Designing an antibody Fv against Entamoeba ubiquitin-related modifier 1

The target is the ubiquitin-related modifier 1 homolog from Entamoeba, a small protein of the ubiquitin-like family.

Target sequence: MVVKIELSGGLEYDAKTTHFEIEIGNIKTMRDVIHKIKEIQTGLAPIFTEESVIPGIIVLINDADWELVGMLDSEVHDGDVISLISSIHGG

Starting Fv: VH: QVQLLQGGAGLLKPSETLSLTCAVYGGSFIHNHLSWIRQPPGKGLEWIGEILSTGTINYNPSLESRISISVDTSKNQVFLRVRFVTAADTAVYFCSGFFFEEGPHDARNIWGQGTMVTVSS VL: DIVMTQSPLSLPVTPGEPASISCRSSQSRLDSNGDKFLVWYLQKPGQAPHLLIYLVSKRASGVPGRFSGSGSGTDFTLKISRVEVEDVGVYYCMQELPGTNTFGQGTKLEIK

In silico complex, binder last:
Amino acid sequence: MVVKIELSGGLEYDAKTTHFEIEIGNIKTMRDVIHKIKEIQTGLAPIFTEESVIPGIIVLINDADWELVGMLDSEVHDGDVISLISSIHGG
Amino acid sequence: QVQLLQGGAGLLKPSETLSLTCAVYGGSFIHNHLSWIRQPPGKGLEWIGEILSTGTINYNPSLESRISISVDTSKNQVFLRVRFVTAADTAVYFCSGFFFEEGPHDARNIWGQGTMVTVSS
Amino acid sequence: DIVMTQSPLSLPVTPGEPASISCRSSQSRLDSNGDKFLVWYLQKPGQAPHLLIYLVSKRASGVPGRFSGSGSGTDFTLKISRVEVEDVGVYYCMQELPGTNTFGQGTKLEIK
Repeated sequence: MVVKIELSGGLEYDAKTTHFEIEIGNIKTMRDVIHKIKEIQTGLAPIFTEESVIPGIIVLINDADWELVGMLDSEVHDGDVISLISSIHGG
Repeated sequence: QVQLLQGGAGLLKPSETLSLTCAVYGGSFIHNHLSWIRQPPGKGLEWIGEILSTGTINYNPSLESRISISVDTSKNQVFLRVRFVTAADTAVYFCSGFFFEEGPHDARNIWGQGTMVTVSS
Repeated sequence: DIVMTQSPLSLPVTPGEPASISCRSSQSRLDSNGDKFLVWYLQKPGQAPHLLIYLVSKRASGVPGRFSGSGSGTDFTLKISRVEVEDVGVYYCMQELPGTNTFGQGTKLEIK
């Protein structure tokens, strides 16, 4: 299973890339995705809290806000696109 | 609009500690990326270190044992310290940052004017 | 340790002619996430540097369309389709990787 991570709003500078792919294996929730993101992109780790993200970070799963699909407990599938967007700067 | 104002001492003796400040006006570095860069007279640019929008701090490995970057979020200021300076640390020191003015797609790179630091012999 | 090598180091150009500046990374292999963050700066005489290109090929706000960036892997290029007198200065590439950034030596562009 491969999930695509897309970054914008300044996060791409912290990660030194605009996108990357991760492999999830048997574990299929956003919690598992975030665990892998923290392993691969240590510069992004601080945006994630125990239950969510810090204020001003938007998390989309296939263009839908993750709050609509269960946040950390959201199911992820092969080929899903996860967007991490910082909206803090514009207001 | 965002502006970076640099401050700190410009003349040092060998073995002293260089201390520089970079104050952010018209924005906040907490959610933006800020770097320190230096340029010895007549030479190229050298990256010193950075603070990421997430708060992570990274240093140039060749300088890491002697440098520290810190922040005062209440004053919106970033600091650079370089310990045990020598003549090799003589340079113009810049702070530079990425700031977003009108949304997540509109990044702007802003540089301070630079601070000339001279280490005497 | 990563070394970024720019070529040429000095580039005299006639106004209206194209210019090309090369930047090569000493890191022979980048991970799949690391090779996309190359930046180009211009330092005009007596000024602080300013951003031209980021993410290899994306022009910064206010940068004229005659500037373009390209490249992948270890080899990157900045092109100016038609040089203008205001383009004189020193051009620097910088590769950004997790935990470290490295400038090239600079390329001085000057008018013949």

The site considered here spans target Gly9 to His19, a partly helical stretch from Gln41 to Ile47, and the C-terminal tail. Binder residues are always marked VH or VL, unmarked residues belong to the target, and numbering is sequential along each chain. Every structure and binding change below is a computed prediction rather than a measurement.

Design 1 makes VH E102K and VL N33D in the starting Fv, which has no reliable pose from which to read contacts. If adopted, would these substitutions be worth keeping?

Result: Yes, predicted binding improves greatly, and this becomes the running best. VL Asp33 hydrogen-bonds through its backbone to His19, though it lies near the like-charged Glu21. VH Lys102 makes no lasting contact. The contacts do not explain so large a gain, and neither substitution can be credited alone.

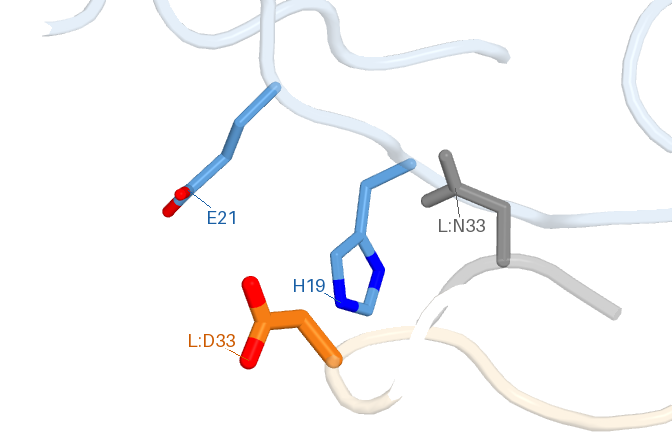
VL N33D beside target His19 and Glu21, with the old side chain gray, the new one orange and target residues blue. These views use one predicted model apiece and draw its polar contacts as dashes; the text goes by what most predictions agree on, which may be fewer bonds.

Design 2 combines VH T54S and VL L97S. In CDR-H2, VH Thr54 rests against Asp14, Pro46 and Ile47 and hydrogen-bonds to the Gly43 backbone. In CDR-L3, the backbone of VL Leu97 bonds to Lys16. What does the pair do to binding?

Result: It severely impairs predicted binding, leaving no dependable pose. Either substitution could be responsible.

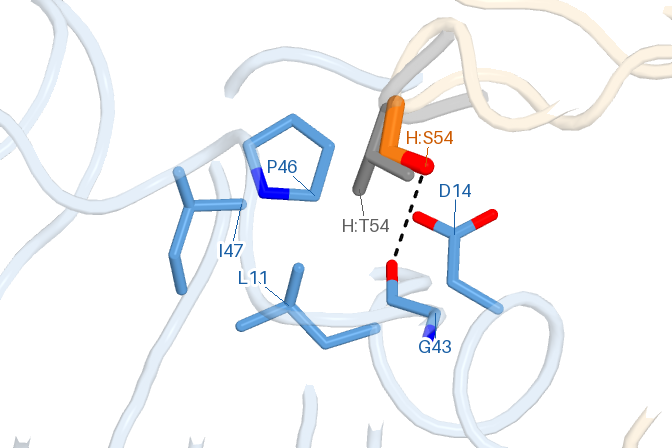
VH T54S with target Leu11, Asp14, Gly43, Pro46 and Ile47.

Design 3 makes VH F98I in CDR-H3, where the phenylalanine lies against Tyr13. Does this cost us anything?

Result: Yes, predicted binding falls. The isoleucine still touches Tyr13, but neighboring contacts shift, and VH Thr56 loses its hydrogen bond to Thr42. The aromatic ring may support the loop arrangement better.

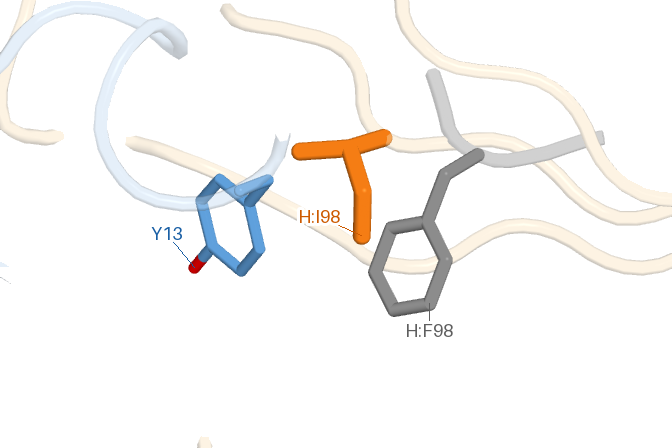
VH F98I with target Tyr13.

Design 4 pairs VH L52F with VL E96P. VH Leu52 touches Asp14 and Gly43, while VL Glu96 lies against Lys16. Would these be worth keeping?

Result: No, modelled binding declines sharply and the pose becomes uncertain. A bulkier ring could crowd CDR-H2, or proline could distort CDR-L3 while removing a negative charge near Lys16.

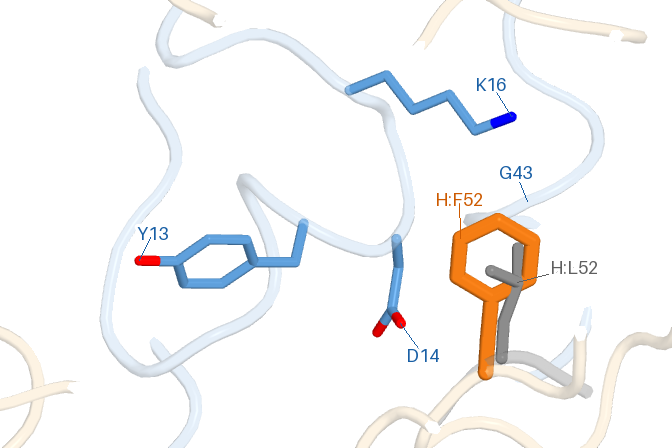
VH L52F with target Tyr13, Asp14, Lys16 and Gly43.

Design 5 makes VH H31T and VL D35L. VH His31 in CDR-H1 contacts Ile88, and VL Asp35 in CDR-L1 hydrogen-bonds to Thr18. How does binding respond?

Result: It is predicted to be much weaker, with no reliable placement. Leucine cannot make the side-chain hydrogen bond, and threonine may not reach Ile88, but the effects are not separated.

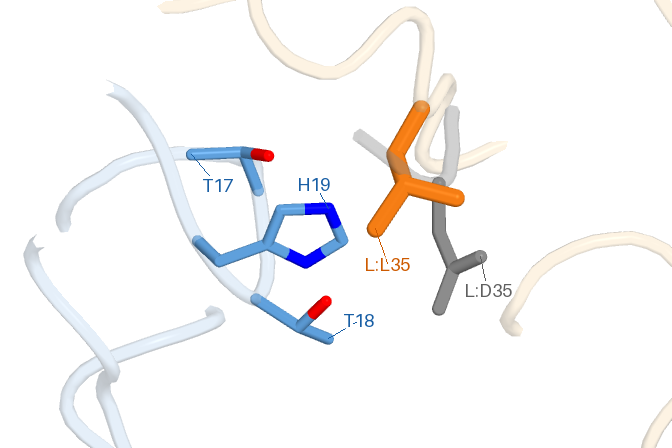
VL D35L with target Thr17, Thr18 and His19.

Design 6 combines VL F37L and VL T100Y. VL Phe37 sits against Glu12, Tyr13, Lys16 and Thr17, whereas VL Thr100 only grazes Lys16. Is there a cost?

Result: Yes, a large predicted loss, and no trustworthy pose. Removing a broadly contacting ring and adding bulk near Lys16 are both plausible causes.

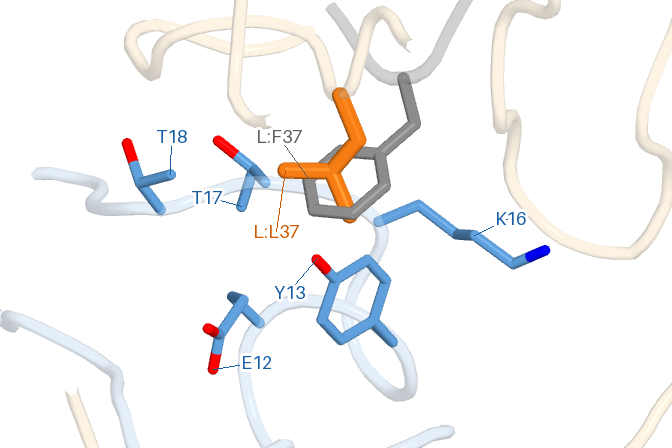
VL F37L with target Glu12, Tyr13, Lys16, Thr17 and Thr18.

Design 7 makes VH T54S alone, at the threonine touching Asp14, Gly43, Pro46 and Ile47. Would it be worth adopting?

Result: No, predicted binding declines steeply and the pose is unresolved. Serine keeps the hydroxyl but lacks the methyl group, which probably supplies packing near Pro46 and Ile47. This substitution is enough to account for design 2.

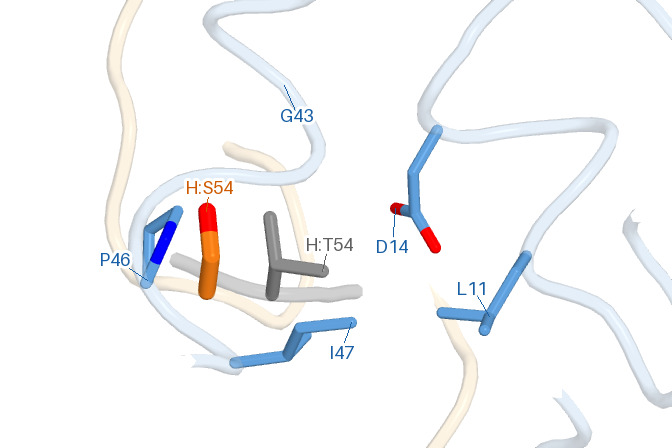
VH T54S among target Leu11, Asp14, Gly43, Pro46 and Ile47.

Design 8 makes VL L97S alone, where the backbone bonds to Lys16. What does it do to binding?

Result: It enhances predicted binding and joins the running best. The backbone bond persists, while VL Asp33 gains a hydrogen bond and packing with Thr18 and is no longer close to Glu21. The smaller, polar side chain may let the VL loops settle more favorably.

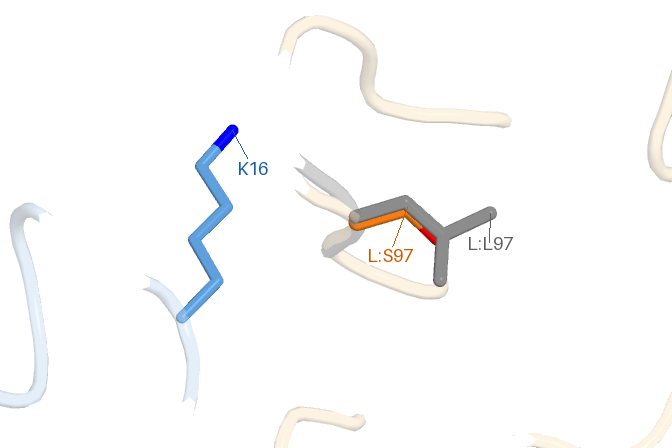
VL L97S with target Lys16.

Design 9 pairs VL L55F with VL N101Q. VL Leu55 in CDR-L2 touches Tyr13, and VL Asn101 in CDR-L3 hydrogen-bonds to Lys16. Do we give up any binding?

Result: Yes, a great deal in the prediction. The phenylalanine meets Thr18 instead of Tyr13, and the longer glutamine merely brushes Lys16, without the hydrogen bond. Either lost interaction could matter.

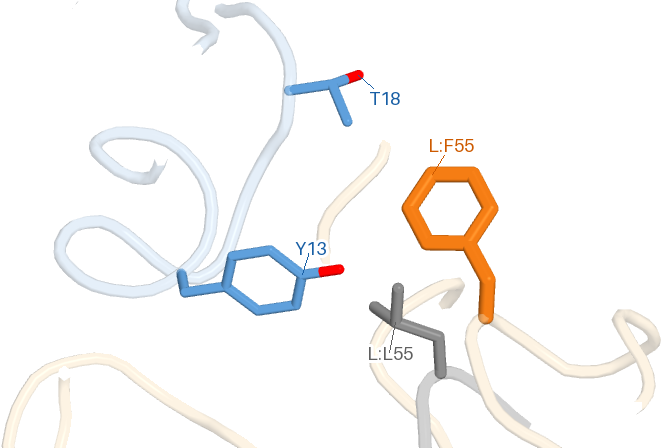
VL L55F with target Tyr13 and Thr18.

Design 10 makes VH H31I, at the histidine lying against Ile88. Would this be one to keep?

Result: No, computed binding is far poorer. The isoleucine finds no stable target contact. Histidine's flat ring may reach Ile88 in a way that beta-branched residues cannot, which also fits the threonine in design 5.

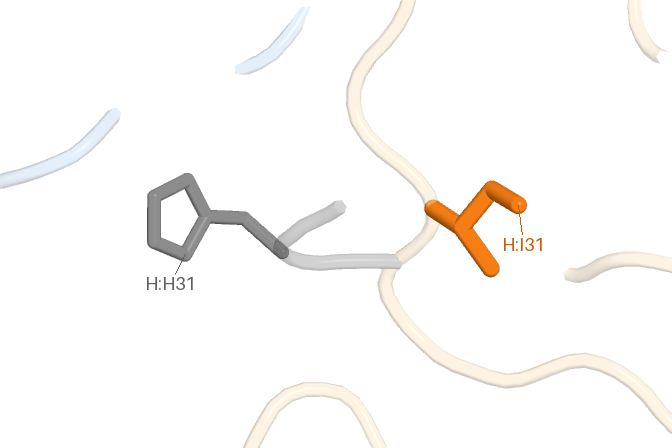
Close-up of the VH H31I side chains.

Design 11 makes VL F37I, replacing the ring that now touches Glu12, Tyr13, Lys16, Thr17 and Thr18. What happens to binding?

Result: It is badly impaired in the model, which gives no convincing pose. Hydrophobicity alone seems insufficient, and the broad face of phenylalanine probably matters.

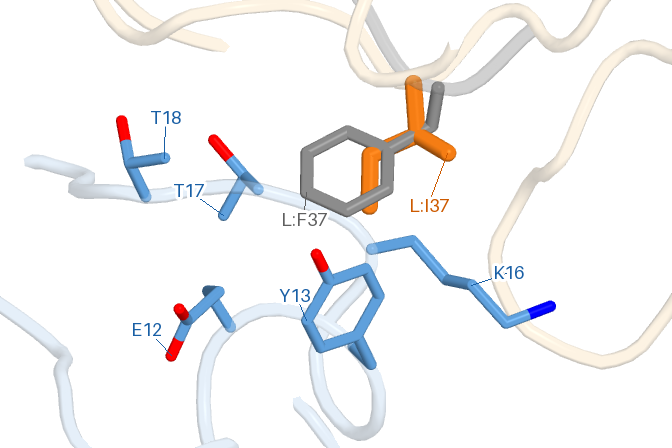
VL F37I with target Glu12, Tyr13, Lys16, Thr17 and Thr18.

Design 12 combines VH L52I and VH P104L. VH Leu52 contacts Asp14 and Gly43. VH Pro104 in CDR-H3 touches Gly9 and bonds through its backbone to Tyr13. Does the pair cost anything?

Result: No clear cost; predicted binding holds, and the running best is unchanged. Both new residues preserve the packing. The Tyr13 bond and the VH Thr56 contacts with Thr42 go, perhaps offset by new VH His31 contacts with His89 and Gly90.

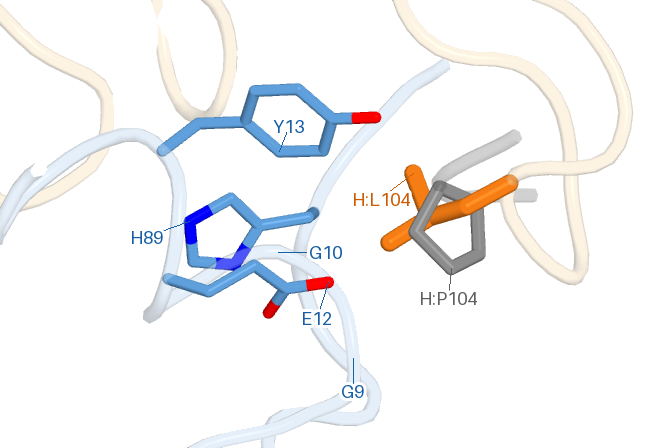
VH P104L with target Gly9, Gly10, Glu12, Tyr13 and His89.

Design 13 makes VH T54S and VL S97A. VH Thr54 contacts Asp14, Gly43, Pro46 and Ile47, and the VL Ser97 backbone bonds to Lys16. Would the combination be worth keeping?

Result: No, expected binding drops heavily, with no secure pose. VH T54S did this by itself earlier, so little can be concluded about the alanine.

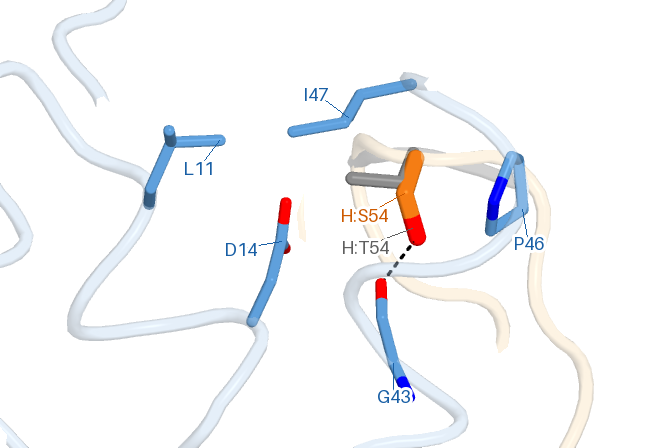
VH T54S beside target Leu11, Asp14, Gly43, Pro46 and Ile47.

Design 14 pairs VH S53F with VL F37H. The VH Ser53 backbone bonds to Asp14, and VL Phe37 covers Glu12, Tyr13 and Lys16 to Thr18. What is the effect on binding?

Result: Predicted binding is greatly impaired, and the Fv cannot be placed reliably. Histidine may be too small or polar for this patch, or the new phenylalanine may crowd CDR-H2.

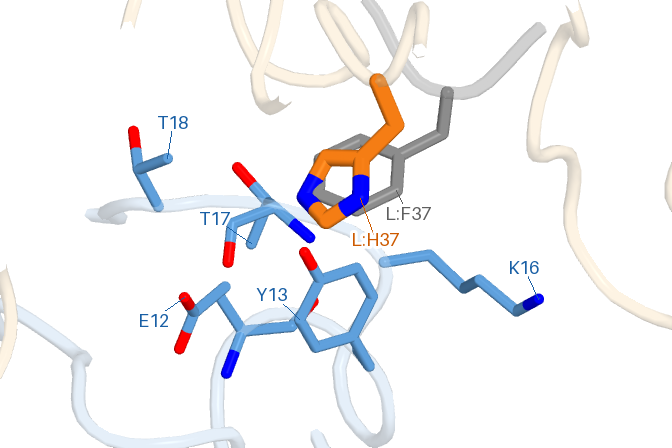
VL F37H with target Glu12, Tyr13, Lys16, Thr17 and Thr18.

Design 15 makes VH T56Y and VL D33H. VH Thr56 touches Thr42 and Gly43 and bonds to the Thr42 backbone. VL Asp33 hydrogen-bonds to Thr17 and Thr18 and touches His19. Is any binding sacrificed?

Result: No, modelled binding stays about level, and the pair is not carried forward. The tyrosine lies across Thr42, Gly43 and Pro46, while the histidine meets Phe20 and Glu21. New packing may compensate for lost hydrogen bonds.

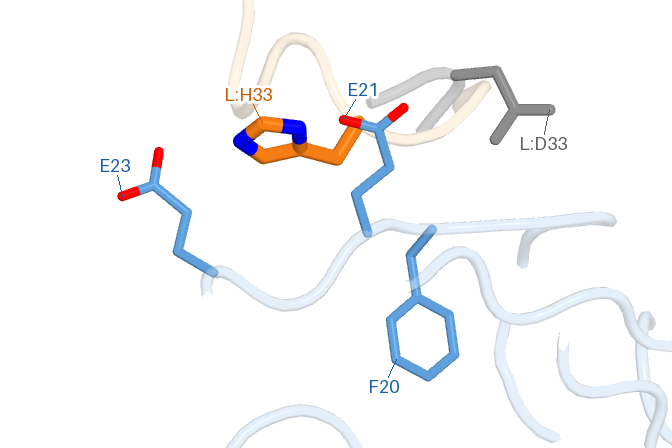
VL D33H with target Phe20, Glu21 and Glu23.

Design 16 combines VL E96D and VL T100W. VL Glu96 rests against Lys16, which VL Thr100 only skims. Would these merit adoption?

Result: No, predicted binding is far worse, with no settled pose. The shorter acid may not reach Lys16, or tryptophan may be too bulky, as tyrosine may be in design 6.

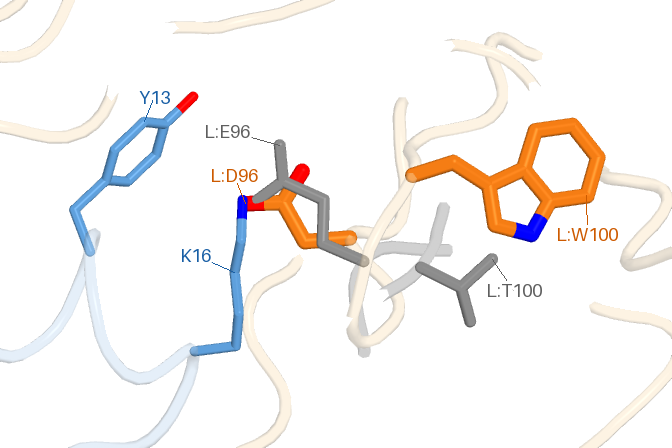
VL E96D and VL T100W with target Tyr13 and Lys16.

Design 17 makes VH F29V and VH T56A. VH Phe29 in CDR-H1 has no persistent target contact, while VH Thr56 touches Thr42 and Gly43 and bonds to the Thr42 backbone. What do they do to binding?

Result: They greatly enhance predicted binding, giving a new running best. VH Val29 makes no lasting contact either, and VH Ala56 sits against Gly43 and Pro46. VH Phe100 gains packing with His89 and a backbone-to-backbone bond with Gly90. The Thr42 bond appears dispensable, and a better fit to the tail may explain the gain, though neither substitution is isolated.

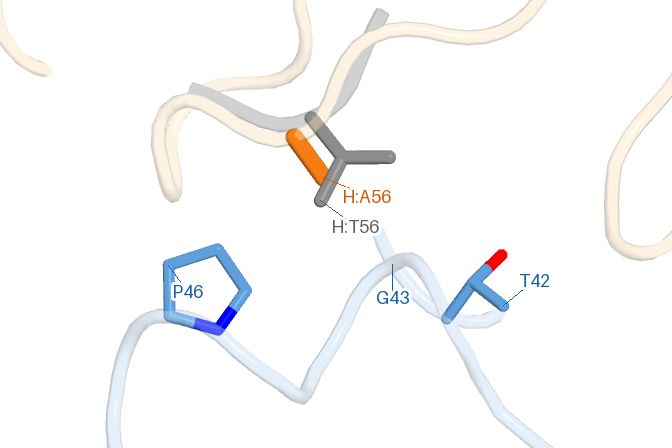
VH T56A with target Thr42, Gly43 and Pro46.

Design 18 makes VH T54V. The threonine touches Asp14, Pro46 and Ile47, bonding through its backbone to Asp14 and through its hydroxyl to the Gly43 backbone. Does this cost us anything?

Result: Yes, the predicted loss is large. Valine keeps the packing, but both hydrogen bonds disappear. Together with the serine result, this suggests the position needs both the hydroxyl and the methyl group.

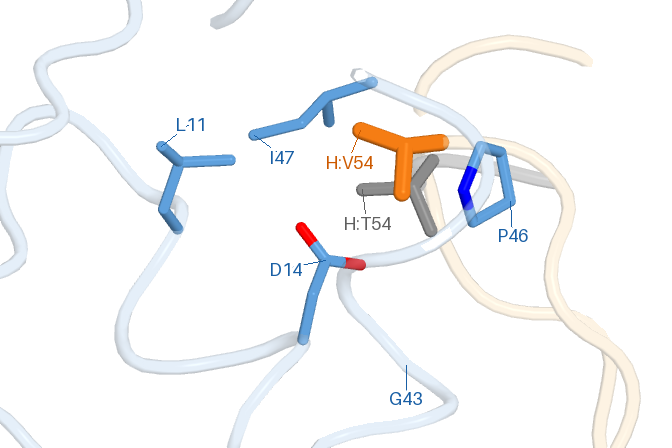
VH T54V with target Leu11, Asp14, Gly43, Pro46 and Ile47.

The overall best is design 17, carrying VH F29V, T56A and E102K with VL N33D and L97S. Its interface is confidently modelled, and it is predicted to bind far better than the start.

Final Fv: VH: QVQLLQGGAGLLKPSETLSLTCAVYGGSVIHNHLSWIRQPPGKGLEWIGEILSTGAINYNPSLESRISISVDTSKNQVFLRVRFVTAADTAVYFCSGFFFEKGPHDARNIWGQGTMVTVSS VL: DIVMTQSPLSLPVTPGEPASISCRSSQSRLDSDGDKFLVWYLQKPGQAPHLLIYLVSKRASGVPGRFSGSGSGTDFTLKISRVEVEDVGVYYCMQESPGTNTFGQGTKLEIK

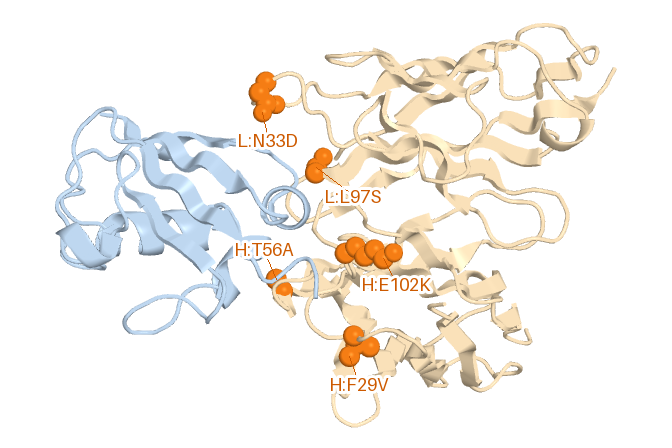
The final complex, with the target pale blue, the binder pale orange and side chains that differ from the start as orange spheres.

For this target, the predictions most clearly favor threonine at VH 54 to pack and hydrogen-bond between Asp14 and the Gly43 to Ile47 stretch, phenylalanine at VL 37 over Glu12 to Thr18, and histidine at VH 31 against Ile88. They also prefer phenylalanine to isoleucine at VH 98, and serine to leucine at VL 97.

In the favored model, Lys16 is held by a salt bridge from VH Glu50, a hydrogen bond from VL Asn101 and packing from VL Glu96, while VH Phe100 and VH Pro104 link Tyr13 to the tail. Alanine at VH 56 and aspartate at VL 33 fit well, though each was tried only in a pair. The predictions argue against even conservative replacements of VH Thr54 or VL Phe37 and, less certainly, against large aromatic residues at VH 52, VH 53, VL 55 or VL 100.